Researcher: The site on this target, a YCII-related domain-containing protein from a Nitrososphaeria archaeon, features a loop glycine, which has no side chain to shield its backbone. The binder is a nanobody, numbered sequentially along its chain.

The target's sequence is: MGMEQHYYVVILEPVGDQSEAAKHRAEHLAYLEEQKRRGKLLLGGRFTDGSGGMYILLVSDRTEAEEIANKDPYCRLGFRAPKIKEWERTF

The starting nanobody is: DVQLVESGGGLVQPGGSLRLSCAASGRTDSIAIMGWFRQAPGKEREFVVAINRYGYAADAVSLEGRFTISRDNAKNTVYLQINSLRPEDTAVYYCASGGLMTDESGRPSLRADYWGQGTLVTVSS

In silico complex, binder last:
Amino acid sequence: MGMEQHYYVVILEPVGDQSEAAKHRAEHLAYLEEQKRRGKLLLGGRFTDGSGGMYILLVSDRTEAEEIANKDPYCRLGFRAPKIKEWERTF
Amino acid sequence: DVQLVESGGGLVQPGGSLRLSCAASGRTDSIAIMGWFRQAPGKEREFVVAINRYGYAADAVSLEGRFTISRDNAKNTVYLQINSLRPEDTAVYYCASGGLMTDESGRPSLRADYWGQGTLVTVSS
Repeated sequence: MGMEQHYYVVILEPVGDQSEAAKHRAEHLAYLEEQKRRGKLLLGGRFTDGSGGMYILLVSDRTEAEEIANKDPYCRLGFRAPKIKEWERTF
Repeated sequence: DVQLVESGGGLVQPGGSLRLSCAASGRTDSIAIMGWFRQAPGKEREFVVAINRYGYAADAVSLEGRFTISRDNAKNTVYLQINSLRPEDTAVYYCASGGLMTDESGRPSLRADYWGQGTLVTVSS
């Protein structure tokens, strides 16, 4: 019996002006690419209205989703506050 | 390996002001976010405000802007200015450090890795 995994939507809510965050974009993207390589991140992107971004995780539980989100350079440095919701994939 | 020490609590009359301080020591080079929680008697601990290294803050909407956080990076210290104090602000105020989060209601919060011991603020007539 394999480990059951669940989908989590992580929305990265901006905290204050994002001009300083932009200097850390490469580190943020590298972190997300590593999570994708490890099979933990499925999709990621920005909202077109500039209000932040989101990604979808496939992980064992909410605790793992929170750990991944908190280690994101954008969240660790306080530029974004992650909003995490468990999601059931229909399509 | 990080210690947080609060100070500045005390007894104050309604309408007054108080300034709390939280000094961090130890491995402070890794502290990007510092903030405050409070716990009123008989209530759950609640998030008040946090500030990142660049001076941007995330605060609880219910506090109506009466709470102002500031940070002195050279001293590894954050300050909480509490104005127009009300009896319902009576609580133990805790300094915390960790990562920003949103709670299940979509409001800002902090996933604290480190906690101070707390400082009591009492607002009484």

How do they meet?

Modeller: That glycine is the target's Gly78, and the binder's Ile33, Asn52 and Leu100 all touch it. Around it, the binder contacts the target's Val15 to Asp17 loop, Glu20, Asn70 and the stretch from Arg76 to Lys83. All structures and outcomes here are computed by a prediction model, and real binding may differ.

Researcher: Take Tyr54 to Phe with Tyr56 to Asn, in the binder's CDR2. What happens?

Modeller: The pair is predicted to strengthen binding greatly and becomes the incumbent, the design that later mutations build on. Phe54 keeps the tyrosine's contacts with the target's Glu20 and Phe79. Tyr56 merely lay against the target's Val15, Gly16 and Asp17, whereas Asn56 hydrogen-bonds to the backbone of Val15 and Asp17 and touches Val15 and Phe79. The binder's Asn52 also gains a bond to the target's Leu77 backbone. A small amide plausibly suits an exposed loop backbone, though the credit cannot be divided between the mutations.

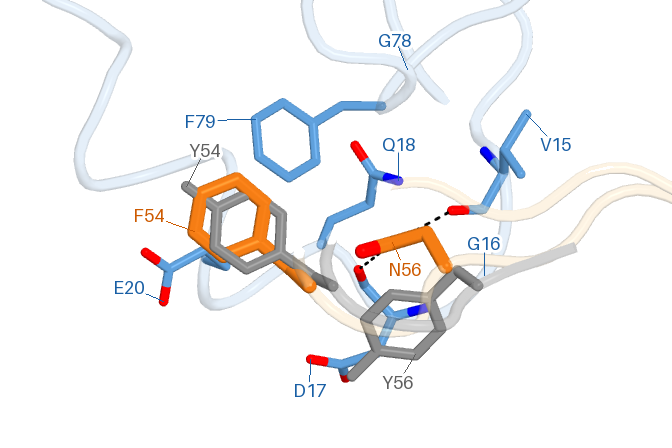
Tyr54 to Phe and Tyr56 to Asn near the target's Val15, Asp17 and Phe79, with old side chains gray, new ones orange and target residues blue. Dashes in these pictures mark polar contacts in a single prediction; the discussion ignores those that don't recur across predictions.

Researcher: What about Phe54 to Leu with Ala58 to Ile, also in CDR2?

Modeller: This variant is far less likely to bind, by the model. Leu54 still meets the target's Glu20 and Phe79, and Ile58, like the alanine, only grazes Val15. But the binder's Asn56 loses its backbone hydrogen bonds and its packing on Val15, so either mutation may be displacing this neighbour.

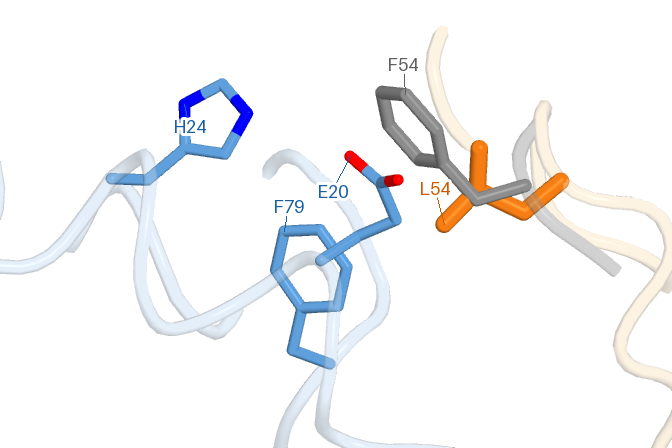
Phe54 to Leu beside the target's Glu20, His24 and Phe79.

Researcher: And Phe54 to Val with Ala57 to Pro?

Modeller: Binding is predicted to weaken sharply. Val54 retains the same target partners and Pro57 stays peripheral, yet the binder's Asn56 stops packing against the target's Val15 and Phe79. Valine's smaller surface or proline's rigid backbone could be responsible.

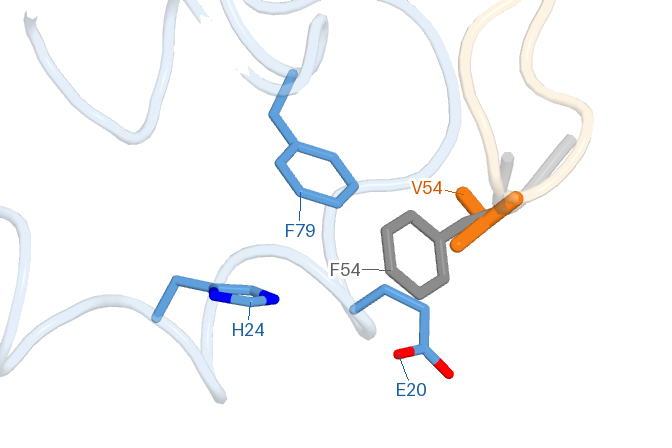
Phe54 to Val beside the target's Glu20, His24 and Phe79.

Researcher: How does Ala57 to Thr fare alone?

Modeller: Predicted binding is essentially unchanged, and the incumbent stays. Alanine brushes the target's Val15 and Gly16, threonine only Val15. The binder's Asn56 loses its packing on Val15, apparently at little cost.

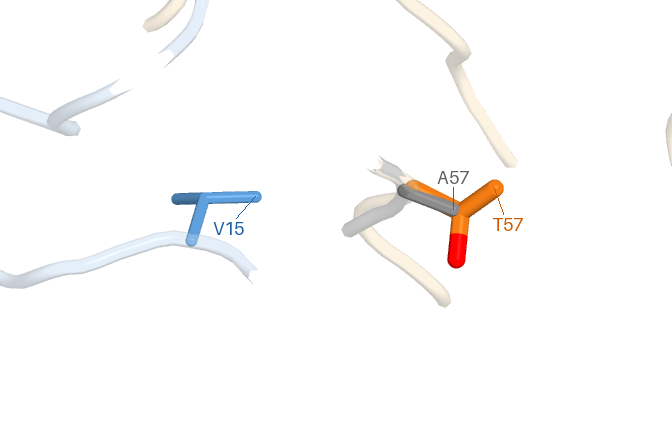
Ala57 to Thr near the target's Val15.

Researcher: In CDR3, what do Asp103 to Gly and Arg111 to Asp do?

Modeller: Together they are predicted to weaken binding. Position 103 has no lasting target contact either way. Asp111 hydrogen-bonds to the target's Asn70, which arginine only skimmed. The binder's Leu100 gains a backbone bond with Cys75 and its Asp113 a salt bridge with Arg76, while its Asn52 loses packing on Gly78. That loss, or a floppier loop containing glycine, may outweigh the gains.

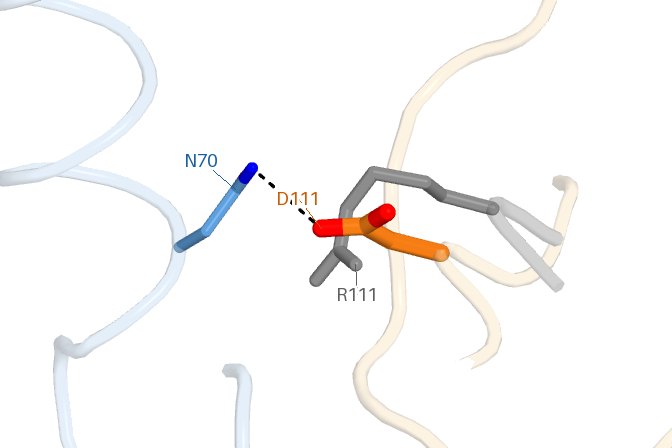
Arg111 to Asp near the target's Asn70.

Researcher: Back in CDR2, what of Asn56 to Val?

Modeller: By the model, it is less likely to bind. Valine's side chain cannot hydrogen-bond, so the links to the target's Val15 and Asp17 backbone disappear, leaving only packing on Gly16. This suggests the amide matters. A new contact between the binder's Leu100 and the target's Arg80 does not compensate.

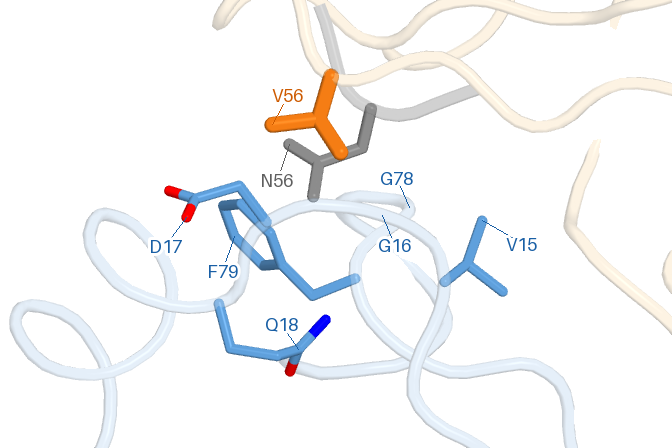
Asn56 to Val beside the target's Val15, Gly16 and Asp17.

Researcher: Suppose the mutation is Thr102 to Lys, in CDR3?

Modeller: That is predicted to weaken binding severely. Threonine hydrogen-bonds to the target's Pro82 backbone and rests against Lys83. Lysine bonds to Pro82 through its own backbone, touches Glu13, Ala81 and Lys83, and forms a salt bridge with Glu13. These richer contacts do not explain the result, though a long, positive side chain may sit poorly beside Lys83.

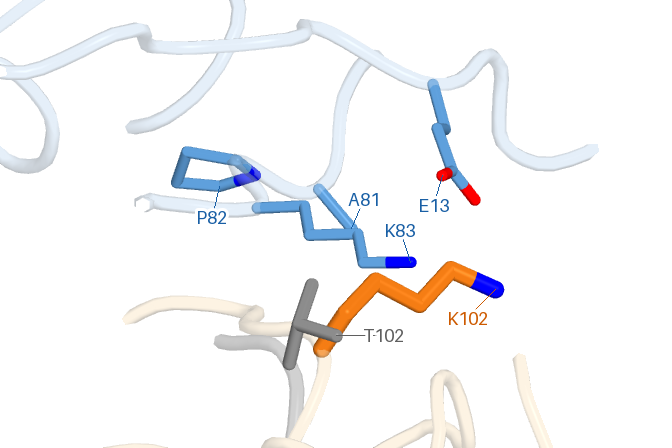
Thr102 to Lys among the target's Glu13, Ala81, Pro82 and Lys83.

Researcher: What does Arg111 to His do?

Modeller: The variant is about as likely to bind as the incumbent, by the model, and is not kept. Histidine packs against and hydrogen-bonds to the target's Asn70, which arginine scarcely reaches. The binder's Ile33 gains contact with Arg76, and its Leu100 with Cys75 and Arg80. Extra contacts along this side seem to add little.

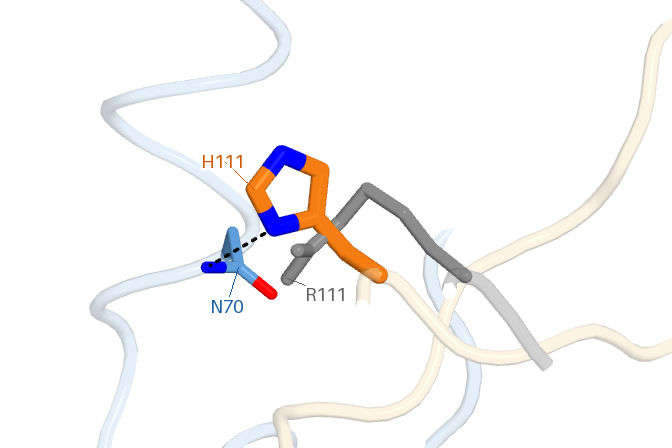
Arg111 to His near the target's Asn70.

Researcher: And Thr102 to Val?

Modeller: It is predicted to strengthen binding, and this variant becomes the incumbent. Valine is shaped like threonine, with a methyl replacing the hydroxyl. It gives up the hydrogen bond to the target's Pro82, keeps Lys83 and adds packing on Ala81. A compact nonpolar group probably suits this strand surface, since a hydroxyl must shed water to bind.

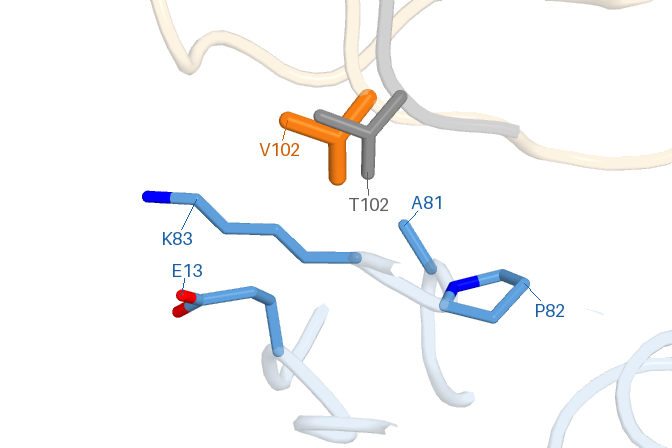
Thr102 to Val among the target's Glu13, Ala81, Pro82 and Lys83.

Researcher: How about Asn56 to His?

Modeller: The model makes this one less likely to bind. Histidine keeps the bond to the target's Val15 backbone and touches Gly16, but loses Asp17 and Phe79. The binder's Asn52 also loses its bond to Leu77, although its Val102 gains contact with Pro82. The ring seems unable to reproduce the amide's geometry.

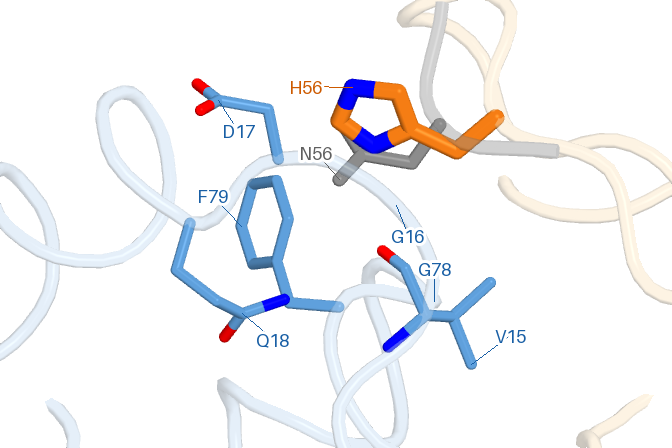
Asn56 to His beside the target's Val15, Gly16, Asp17 and Phe79.

Researcher: And Asn56 to Ile?

Modeller: Isoleucine is predicted to weaken binding markedly. It lies against the target's Val15, Gly16 and Phe79 without any of asparagine's hydrogen bonds. The binder's Ile33 gains Leu77, but its Asn52 loses packing on Gly78. Branched, nonpolar bulk probably leaves the loop's polar backbone unsatisfied and disturbs the neighbours.

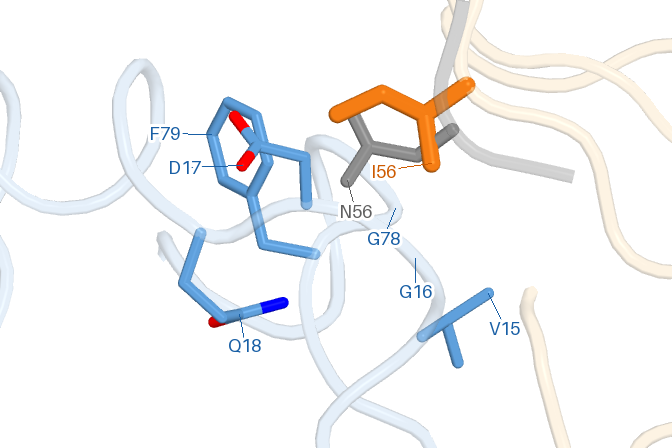
Asn56 to Ile beside the target's Val15, Gly16 and Phe79.

Researcher: What follows from Ala32 to Tyr in CDR1 with Leu100 to Phe in CDR3?

Modeller: This variant is more likely to bind, by the model, and takes over as the incumbent. The target partners stay the same: Leu77 for position 32, and Val15, Gly78 and Ala81 for position 100. The binder's Arg111 now packs against Asn70. Larger rings may cover these nonpolar patches more fully, but neither mutation appears alone.

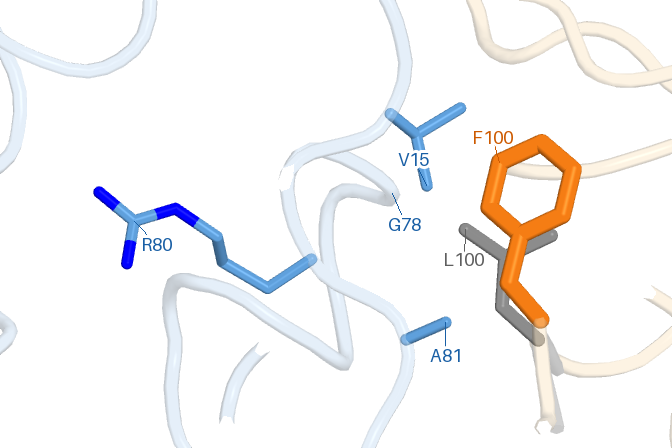
Leu100 to Phe among the target's Val15, Gly78, Arg80 and Ala81.

Researcher: Consider Ile33 to Leu in CDR1 with Asn52 to Asp in CDR2.

Modeller: The pair is far less likely to bind, by the model, which cannot place the nanobody with confidence. In the incumbent, both residues touch the target's Gly78, and Asn52 hydrogen-bonds to the Leu77 and Gly78 backbone. Charged aspartate cannot donate to backbone carbonyls as an amide can, which may be the trouble, though leucine's different shape could contribute.

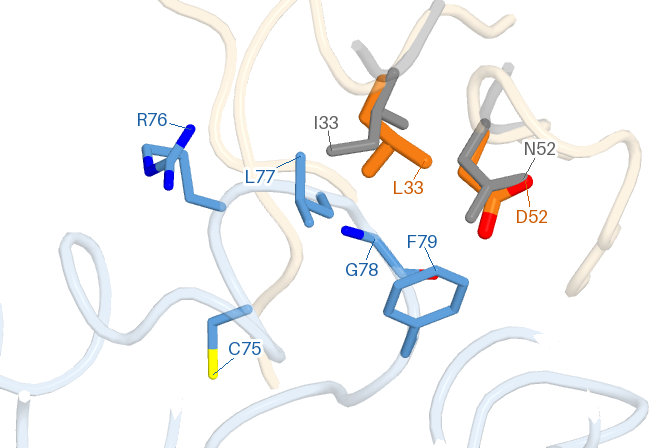
Ile33 to Leu and Asn52 to Asp, overlaid on the incumbent's pose, near the target's Leu77 and Gly78.

Researcher: What about Phe54 to Leu with Asn56 to Leu?

Modeller: These are predicted to weaken binding. Leu54 keeps the target's Glu20 and Phe79, while Leu56 trades hydrogen bonds for packing along Val15 to Asp17 and still touches Phe79. The binder's Val102 gains Glu13 and Pro82. The missing amide fits the earlier pattern, although losing the ring may also matter.

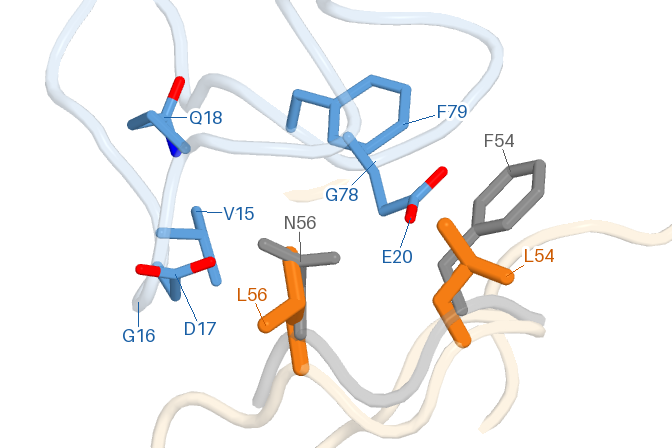
Phe54 to Leu and Asn56 to Leu near the target's Val15, Asp17, Glu20 and Phe79.

Researcher: And Ala57 to Phe?

Modeller: It leaves predicted binding much as it is, so alanine stays. Even this large ring only brushes the target's Val15 and Gly16, suggesting that the side chain lies mostly outside the interface.

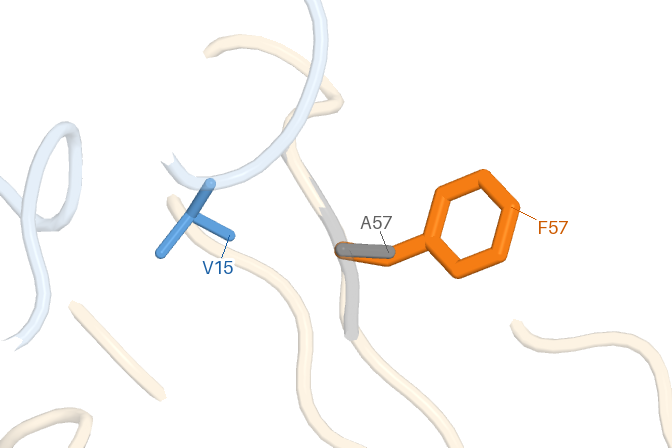
Ala57 to Phe near the target's Val15.

Researcher: How do Ala58 to Val and Arg111 to Lys fare?

Modeller: They make the nanobody less likely to bind, by the model. Val58 settles against the target's Val15, which alanine only grazed, and Lys111 keeps Asn70. The binder's Val102 gains Pro82, but its Asn56 loses Phe79. As in the variant with Ile58, extra bulk may nudge Asn56, though lysine's part cannot be separated.

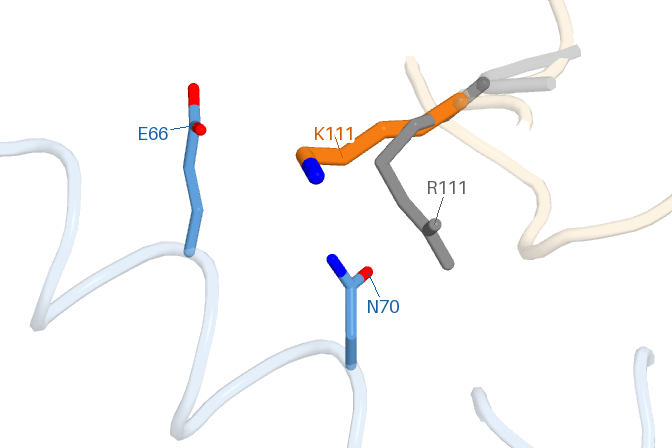
Arg111 to Lys near the target's Glu66 and Asn70.

Researcher: And Asn52 to Tyr with Arg111 to Asn?

Modeller: Binding is predicted to weaken drastically, and no reliable arrangement of the complex emerges. The incumbent's Asn52 fits closely against the backbone of the target's Leu77 and Gly78, where tyrosine may be too large. Arg111 touches only Asn70 and tolerates histidine, so position 52 is the likelier cause, though that is an inference.

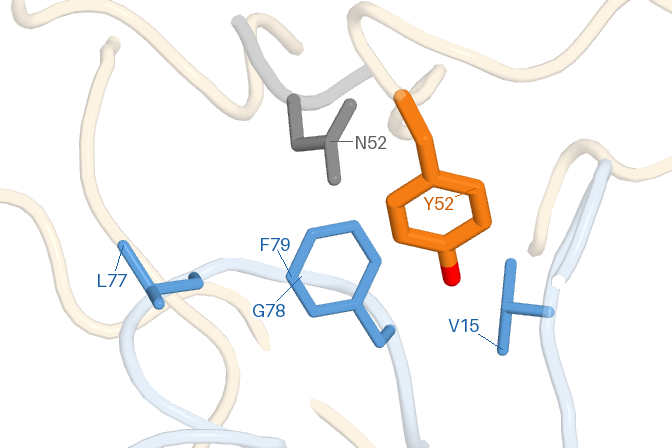
Asn52 to Tyr, shown with the target's Val15, Leu77, Gly78 and Phe79.

Researcher: Which design comes out best overall?

Modeller: The incumbent, carrying Ala32 to Tyr, Tyr54 to Phe, Tyr56 to Asn, Leu100 to Phe and Thr102 to Val. By the model, it is far more likely to bind than the starting nanobody, and its interface is confidently predicted.

Its sequence is: DVQLVESGGGLVQPGGSLRLSCAASGRTDSIYIMGWFRQAPGKEREFVVAINRFGNAADAVSLEGRFTISRDNAKNTVYLQINSLRPEDTAVYYCASGGFMVDESGRPSLRADYWGQGTLVTVSS

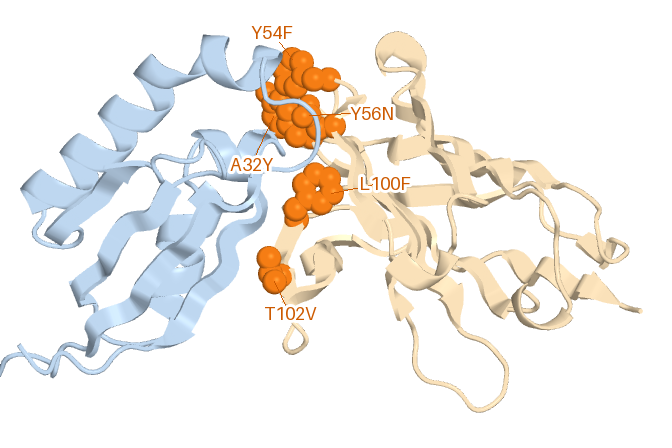
The final complex, with the target pale blue, the binder pale orange and side chains that differ from the start as orange spheres.

Researcher: So what does this target want from a binder?

Modeller: The predictions favor small amides against its exposed backbone: the binder's Asn56 at the target's Val15 and Asp17, and Asn52 at Leu77 and Gly78. The case for Asn56 is firmer, because position 52 only ever changes alongside another mutation.

Around these, they favor nonpolar packing: the binder's Tyr32 on the target's Leu77, Ile33 on Gly78, Phe54 on Glu20 and Phe79, and Phe100 on Val15, Gly78 and Ala81. The rings are supported only by paired mutations, while compact Val102, against Ala81 and Lys83, is supported on its own. Binder positions 57 and 111 allow some variation without predicted gain.

The predictions argue against replacing either asparagine or putting lysine at 102 and, less certainly, against shrinking Phe54 or enlarging Ala58. An added salt bridge or hydrogen bond is not enough by itself, and the favored designs preserve the close fit around the target's Val15 and Gly78.